Designing an antibody Fv against ribosomal protein bS18

The target is small ribosomal subunit protein bS18 from Frankiaceae: MTNRQRRPVKNPRKKPDILIERGITYVDYKDTALLRMFISDRGKIRSRRVTGLTPKQHREIARAIKNAREMALLPYSTRPR

The starting Fv, numbered sequentially along each chain, is: VH: QVQLQQSRAELARPGASVKMSCKASGYTFSKGVIQWVKQRPGQALEWIGYIIIAKDEVKNNQKFKDKATLTADKSSSTAYMQLSSLTSDDSAVYYCARLGFNTDYWGQGTTLTVSS VL: DIVLTQSPAILSVTPGDSVSLSCRASQSIEFRLHWYQQRSHESPRLLITYTDVLASGIPSRFSGNGSGTDFTLNINSVETEDFGMYFCQQTSSDQKTFGGGTKLEIK

Predicted starting complex, target first:
Amino acid sequence: MTNRQRRPVKNPRKKPDILIERGITYVDYKDTALLRMFISDRGKIRSRRVTGLTPKQHREIARAIKNAREMALLPYSTRPR
Amino acid sequence: QVQLQQSRAELARPGASVKMSCKASGYTFSKGVIQWVKQRPGQALEWIGYIIIAKDEVKNNQKFKDKATLTADKSSSTAYMQLSSLTSDDSAVYYCARLGFNTDYWGQGTTLTVSS
Amino acid sequence: DIVLTQSPAILSVTPGDSVSLSCRASQSIEFRLHWYQQRSHESPRLLITYTDVLASGIPSRFSGNGSGTDFTLNINSVETEDFGMYFCQQTSSDQKTFGGGTKLEIK
């Protein structure tokens, strides 16, 4: 028997929004320097726990990174097909 | 080009208040975030706070919440910091900065001297 | 508040030397560390944001690395214009703090 329910959420840590920390009120998907701060050294998109973004902001950033990669403005984290 | 022009040096007496200005040009002021920083002579930088211009929303260093009041006037593209109840510990250079992702733009600083 | 400890306090070097400046945080700040330069009688200048992102207009001889609590600013082949103060800043909490600084001076 599993122990009652899903594992408890313990002290969800909200970090300050990194966009506002650097004065960014609008994300331009063509600003590849900006988009790189949301990508780790291994090319993975950083999680919301780390960036402090809302779910909506995170989806917009992820979409912008996908678009930039498809336009060859940013590298992929692993070899794309 | 982005420029921040800060107001002239101030000389004040203990107990007084002063209001410094930081006039911005070269970008859309309402889209910016203005940070304020204190530096006493020969000392490290201290973060005072920032104001998100579009929202008129301020984040303060707790040490300065009753000392410094951050405001902005969008029509004149000017940010303000008022320091109240001045003491000699408030003697410092005060910088404003427009935050950017990978470049900041800093004013030249305003020197405040509080003397008896 | 998160305390940032910079070392050494003073670093005396000859132009051409390569150096590393340390910034240690009292608790994890993940990647939210920034480096500033302040030359004598000048306003601060952003060098590195978010640990390792080189600021616009900053020469590539500057680089940053680290994570968690231990961070490093590297200057490869120091030039005469590099002498001055260097401050780290954390933005991991609402209460932003700076380190005490490292003075880079000519030997």

Every structure and binding effect here is computed rather than measured, reflecting how a structure prediction model judges the interface.

What does heavy F101I+D104Y with light Y50K+S93L do? Heavy F101 lies against target I24, A33, L34 and M37, and heavy D104 forms a salt bridge with target R22. Light Y50 contacts target I18, E21, R22 and M37, while light S93 grazes target P16.

Prediction: Harmful, so the starting design remains the baseline. The variant cannot be placed reliably. Losing aromatic rings and a charge pair plausibly costs something, but no single substitution can be blamed.

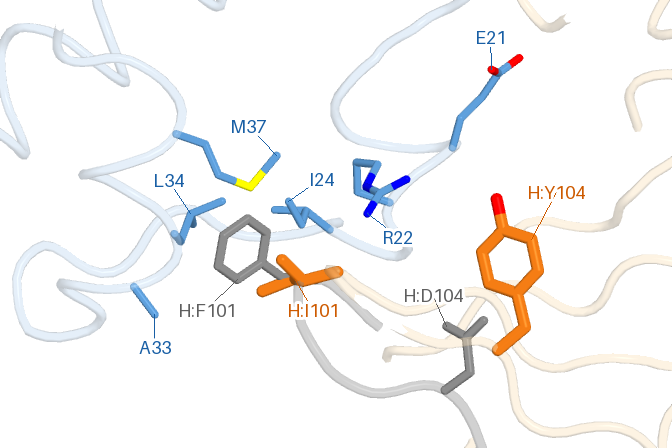
Heavy F101I+D104Y near target R22, I24, L34 and M37, with old side chains gray, new ones orange and target residues blue. The close-ups each come from a single predicted structure, whose polar contacts are dashed; the text goes by what most predictions agree on, which may be fewer bonds.

How does light D52N+L54R fare? Light D52 only brushes target D41, and light L54 has no lasting contact.

Prediction: The pair is harmless but brings no gain, and is not kept. Light N52 hydrogen-bonds to target D41 and light E30 pairs with target K15, while heavy-chain contacts with target I20 and T25 disappear. The changes may simply cancel.

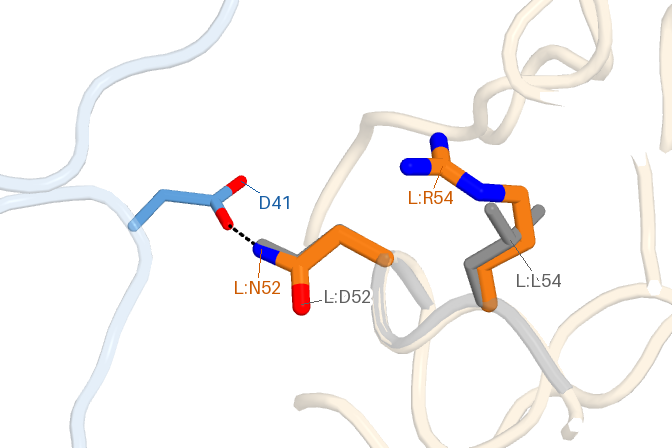
Light D52N+L54R and target D41, with the old binder laid onto the new pose.

What about light R32Y alone? The arginine rests against target K15, P16 and I18, hydrogen-bonds to the backbone of target P16, V50 and T51, and forms a salt bridge with target E21.

Prediction: This substitution is helpful and becomes the baseline. The tyrosine keeps only target I18 and the bond to the V50 backbone. However, heavy Y50 moves from target I20 to hydrogen-bond with E21, and light E30 pairs with target K15. Freeing target E21 for the heavy chain may outweigh the lost contacts.

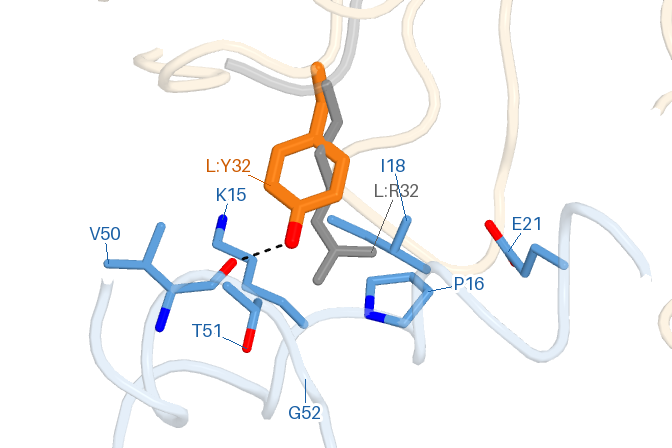
Light R32Y among target K15, P16, I18, E21 and V50.

What follows from heavy G100H+F101L with light E30M+Y32I? Heavy G100 skims target R22, and heavy F101 covers the hydrophobic patch around target L34. Light E30 and Y32 hold the contacts just described.

Prediction: The step is harmful and is dropped. Heavy L101 reaches target I24 and L34 but not A33 or M37, light M30 trades the salt bridge for contact with target V50, and light I32 hardly meets the target. Thinner coverage in both places is a likely cause.

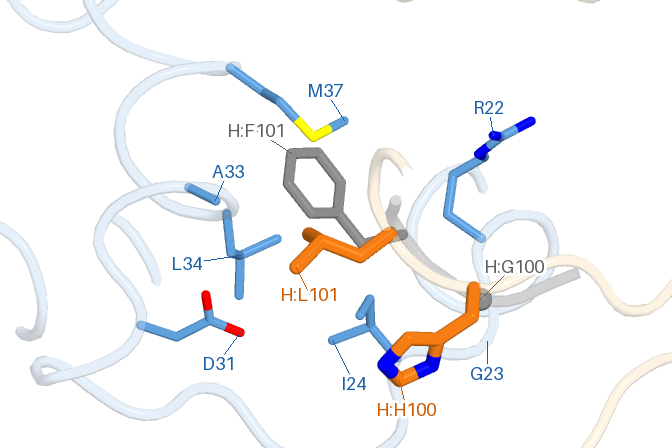
Heavy G100H+F101L beside target R22, G23, I24 and L34.

How does the interface respond to heavy L99D? The leucine makes only glancing contact with target R22 and G23.

Prediction: Strongly harmful, and the baseline stands. No dependable pose emerges, so contacts cannot explain the result. An acid near arginine looks attractive, but burying it without a well-aligned partner could be costly, or could disturb the loop.

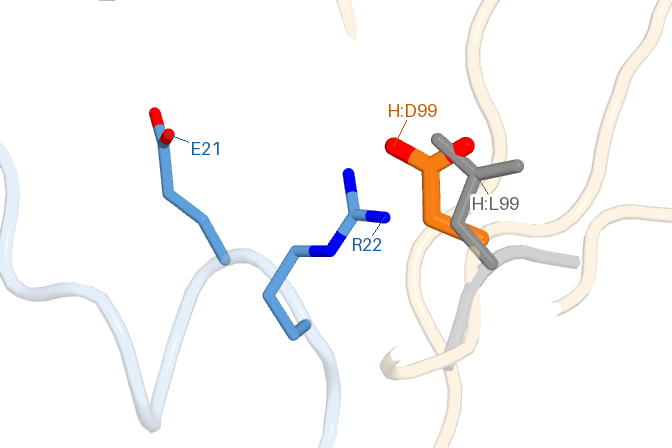
Heavy L99D near target E21 and R22.

What happens with heavy F101V and light Y50D? Both rings lean on target M37, with the phenylalanine also covering target I24, A33 and L34 and the tyrosine target I18 and R22.

Prediction: Together they are very harmful and are discarded. The modelled complex is too uncertain to read. Valine has a short reach and aspartate is charged, so the pair probably leaves hydrophobic target surface poorly covered.

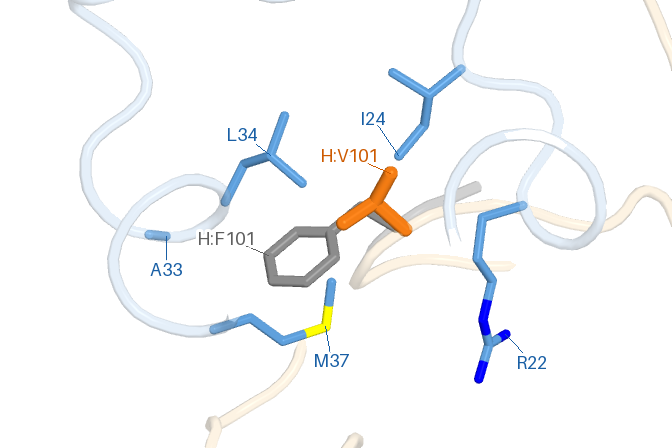
Heavy F101V laid onto the earlier design's pose, near target I24, A33, L34 and M37.

Where does light Y32M+S93A lead? Light Y32 touches target I18 and bonds to the V50 backbone, while light S93 sits at the edge of target P16.

Prediction: The pair is helpful, and both substitutions carry forward. The methionine settles against target I18 and V50, and the alanine stays peripheral. Light E30 also gains target V50, and light D52 pairs with target R81. A flexible nonpolar side chain may suit the I18 and V50 surface, though the alanine could share the credit.

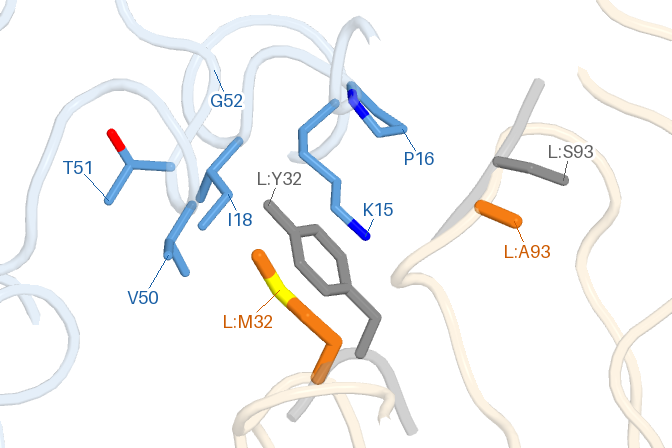
Light Y32M+S93A with target P16, I18 and V50.

What if light M32R restores the original arginine? The methionine it replaces lies against target I18 and V50.

Prediction: The reversal is strongly harmful, so methionine stays. Arginine recovers its backbone hydrogen bonds and its salt bridge to target E21, while heavy Y50 loses its bond to E21 and light D52 loses target R81. This mirrors the third step and again suggests competition for the target glutamate.

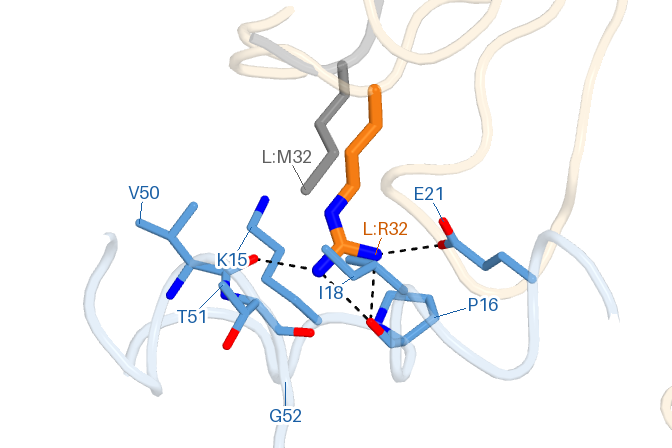
Light M32R among target P16, I18, E21, V50 and T51.

What comes of heavy Y50W+L99V+G100N with light H34K? Heavy Y50 hydrogen-bonds to target E21, and the other residues sit loosely around target R22.

Prediction: Very harmful, leaving the baseline unchanged. There is no trustworthy pose to inspect. Tryptophan lacks the tyrosine hydroxyl, and lysine brings positive charge near target R22, so either might contribute.

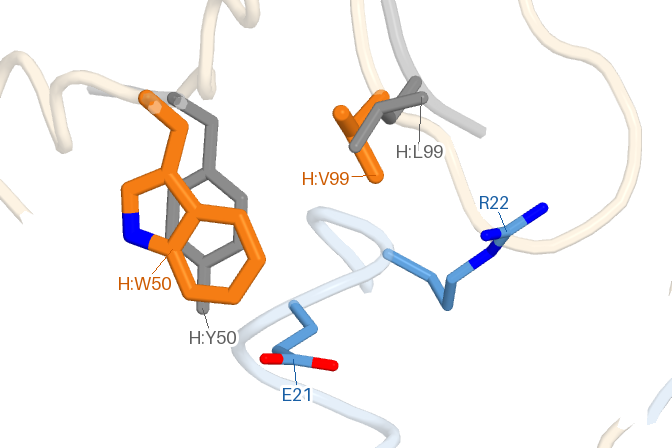
Heavy Y50W+L99V laid onto the earlier design's pose, beside target E21 and R22.

What does light D52N do on its own? In this baseline, the aspartate forms a salt bridge with target R81.

Prediction: Here it is harmful and is not adopted. The asparagine bonds instead to target D41 and the I39 backbone, and the light chain loses contacts at target K15, I18 and V50. The same substitution was part of a harmless pair earlier, perhaps because there was then no salt bridge to lose.

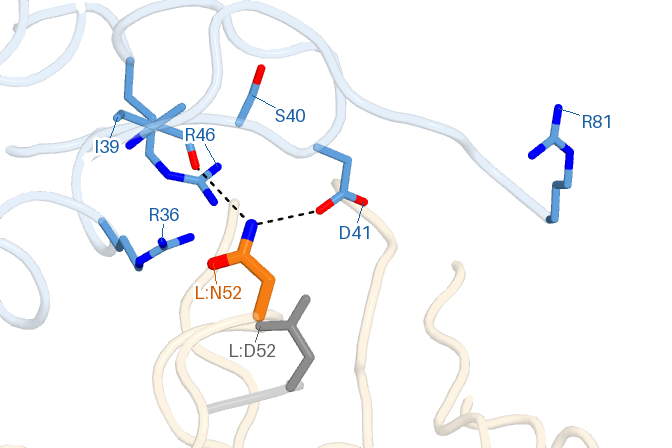
Light D52N near target I39, D41 and R81.

How does heavy L99I+F101S with light M32R+T49D turn out? Heavy L99 and light T49, a framework residue, both graze target R22. Heavy F101 covers target I24, A33, L34 and M37, and light M32 touches target I18 and V50.

Prediction: The combination is helpful and becomes the baseline. Heavy I99 presses against target R22, and light D49 forms a salt bridge with it. Heavy S101 keeps target I24 and hydrogen-bonds to target D31, while heavy N102 and light V53 take over target A33. Light R32 grips the target backbone again, this time without bridging to E21, which stays bonded to heavy Y50. That may be why arginine is now tolerated, although no substitution's effect is isolated.

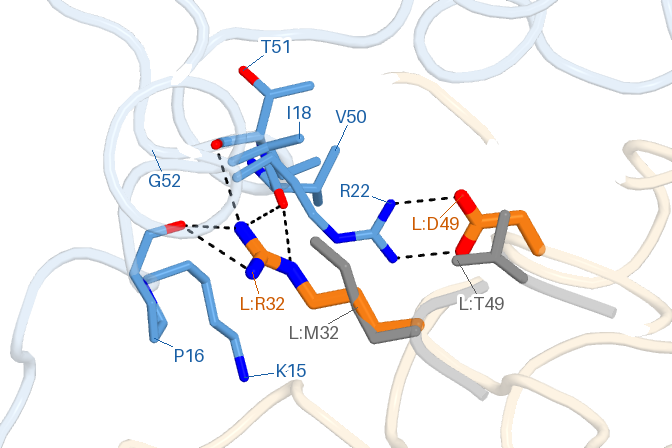
Light M32R+T49D with target P16, I18, R22, V50 and T51.

What is the effect of heavy N102D with light E30D+R32Y+D94G? Heavy N102 touches target A33. Light E30 and D94 pair with target K15 and R13 respectively, and light R32 bonds to the target backbone.

Prediction: This set is strongly harmful and is left behind. Light D30 keeps its salt bridge, but the one to target R13 goes, as do the bonds to target P16 and T51. Heavy D102 and light V53 both loosen from target A33. Any of these losses could matter.

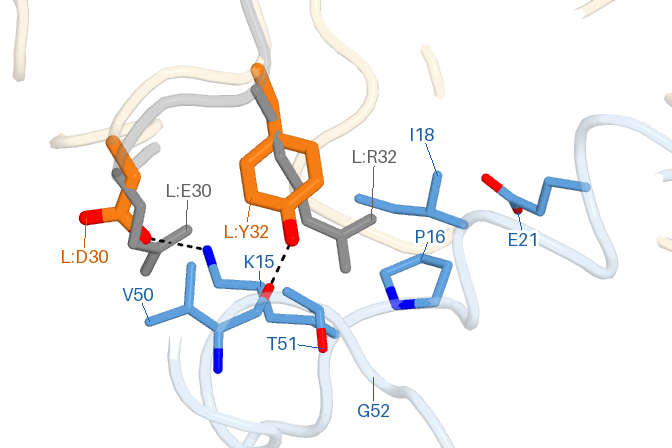
Light E30D+R32Y beside target K15, P16, I18 and V50.

And heavy V33D? This valine in the first heavy-chain loop lies at the fringe of target residues I20 through G23.

Prediction: Harmful, so valine remains. The aspartate only brushes target I20 and E21, and contacts elsewhere are unchanged. Repulsion from that glutamate is a reasonable guess.

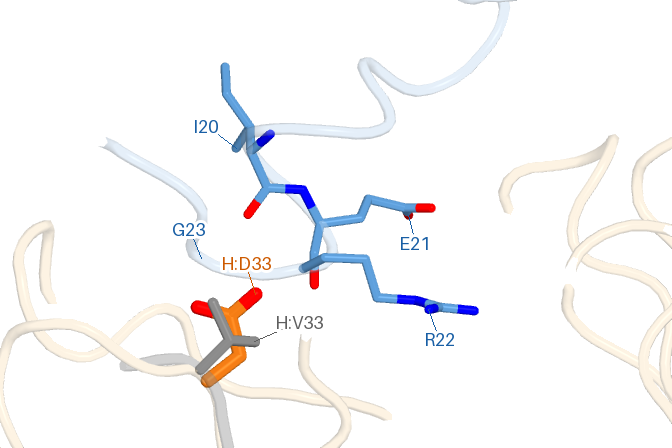
Heavy V33D near target I20, E21, R22 and G23.

What do heavy I52L and light F31K+S92W+D94L bring? Heavy I52 skims target I20, and light F31 lies across target I18, R46 and V50. Light S92 hydrogen-bonds to target K15, and light D94 pairs with target R13.

Prediction: They are very harmful, and none is kept. Each new residue finds a partner: heavy L52 meets target I20, light K31 target D41, light W92 target K15 and V50, and light L94 target P16. These apparently cannot replace the aromatic packing and the polar bonds to target R13 and K15.

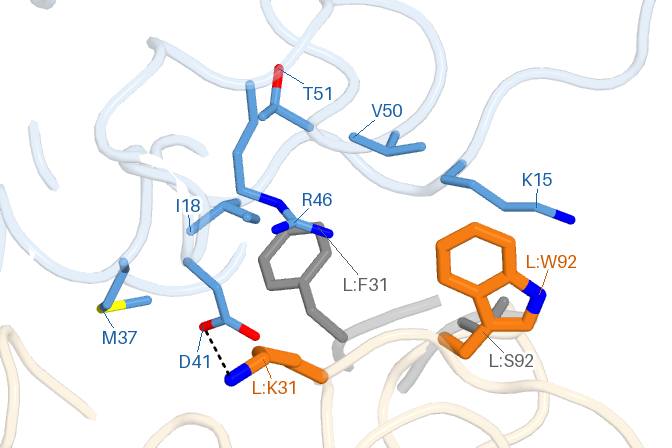
Light F31K+S92W among target K15, I18, D41, R46 and V50.

How about heavy N102D with light R32F? The asparagine rests on target A33, and the arginine bonds to the backbone of target P16, V50 and T51.

Prediction: The result is strongly harmful, and the baseline holds. Phenylalanine touches target I18 and V50, but its ring cannot donate those hydrogen bonds, and contact with target A33 weakens. Both aromatic replacements of light R32 on this baseline come with heavy N102D, so either position could be responsible.

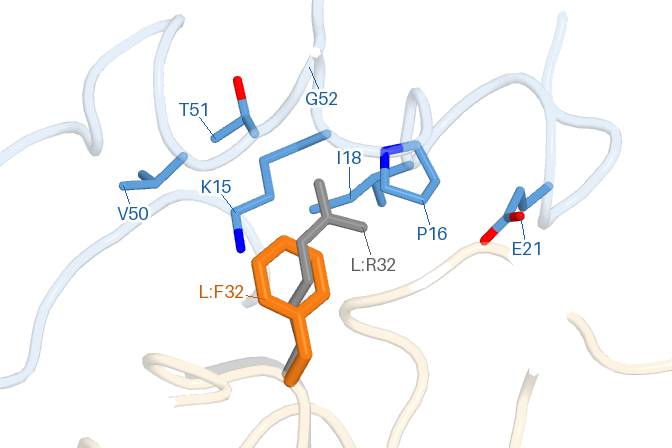
Light R32F with target P16, I18, V50 and T51.

What does light F31L change by itself? The ring spans target I18, R46 and V50.

Prediction: Although chemically conservative, it is very harmful and is rejected. Leucine scarcely reaches target R46, neighbouring light E30 loses target K15 and V50, and light V53 loses target R36. The broad, flat ring seems to support the surrounding contacts in a way that hydrophobicity alone does not.

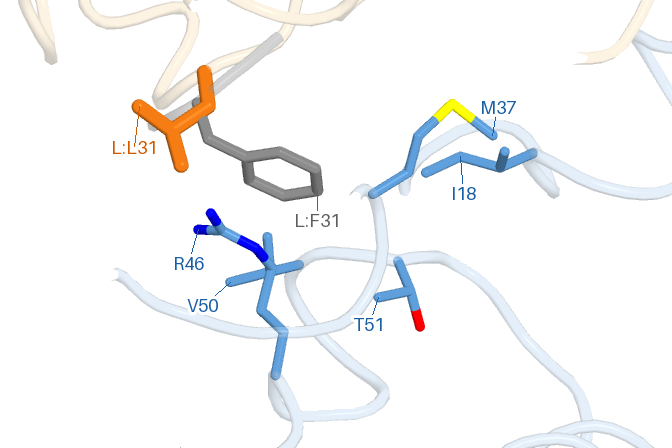
Light F31L beside target I18, R46 and V50.

Where do heavy K55R and light D49N leave the design? The lysine just reaches target I20, and the aspartate forms a salt bridge with target R22.

Prediction: Harmless, with no clear gain, so the baseline is retained. Light N49 still hydrogen-bonds to target R22, and heavy R55 lies against target I20. A neutral polar partner for R22 may be enough, unless the new arginine is masking a loss.

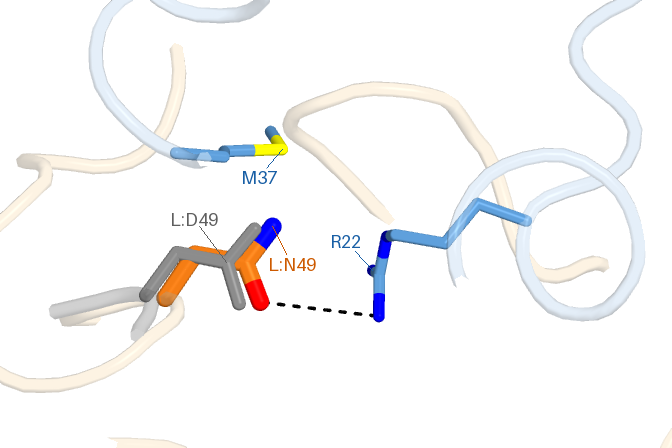
Light D49N near target R22 and M37.

What results from heavy G100S with light F31L+R32G+S92T? Heavy G100 bonds through its backbone to target R22. Light F31 and R32 cover the surface around target I18 and V50, and light S92 bonds to target K15.

Prediction: The step is strongly harmful and is set aside. Heavy S100 keeps the backbone bond, but light L31 retains only target R46, light T92 loses its hydrogen bond, and light G32 makes no stable contact. The pose shifts, plausibly because the first light-chain loop no longer anchors it.

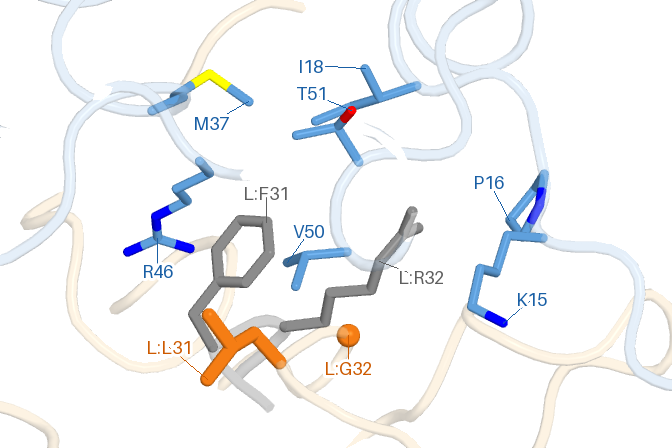
Light F31L+R32G among target P16, I18, R46, V50 and T51.

The best design is the baseline from step eleven, which is predicted to be far better than the start and has a confidently modelled interface. It carries heavy L99I+F101S and light T49D+S93A, with light R32 back to its original identity.

Its sequence is: VH: QVQLQQSRAELARPGASVKMSCKASGYTFSKGVIQWVKQRPGQALEWIGYIIIAKDEVKNNQKFKDKATLTADKSSSTAYMQLSSLTSDDSAVYYCARIGSNTDYWGQGTTLTVSS VL: DIVLTQSPAILSVTPGDSVSLSCRASQSIEFRLHWYQQRSHESPRLLIDYTDVLASGIPSRFSGNGSGTDFTLNINSVETEDFGMYFCQQTSADQKTFGGGTKLEIK

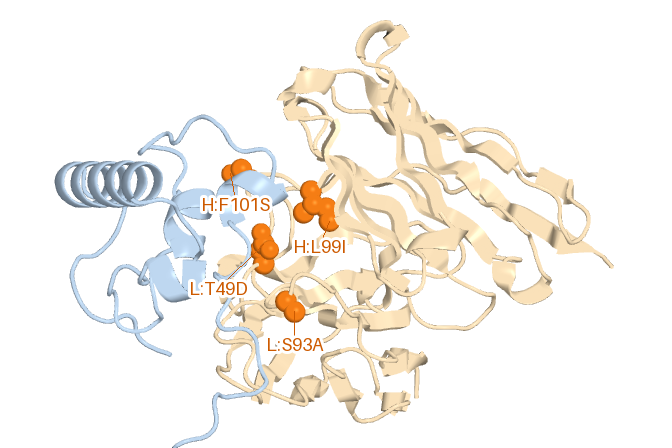
The whole final complex, with the target pale blue, the binder pale orange and side chains that differ from the start as orange spheres.

Against this target, the predictions favor a broad aromatic side chain at light 31, covering target I18, R46 and V50. Light 32 depends on its surroundings. Tyrosine or methionine does better where arginine would pair with target E21, while the best design uses arginine to bond to the target backbone and keeps heavy Y50 hydrogen-bonded to E21.

They also favor enclosing target R22, with nonpolar contact from heavy I99 and light Y50 and a hydrogen-bond acceptor, aspartate or possibly asparagine, at light 49. Light E30, S92 and D94 supply polar partners for target K15 and R13. Heavy 101 can be small and polar in a design where heavy N102 and light V53 cover target A33.

The predictions argue against acids at heavy 33 and 99 and against shrinking light F31. Less certainly, since the substitutions come in groups, they disfavor a charge at light 50 or heavy 102. Above all, they favor judging each substitution together with its neighbours, because a residue that gains contacts of its own can cost others theirs.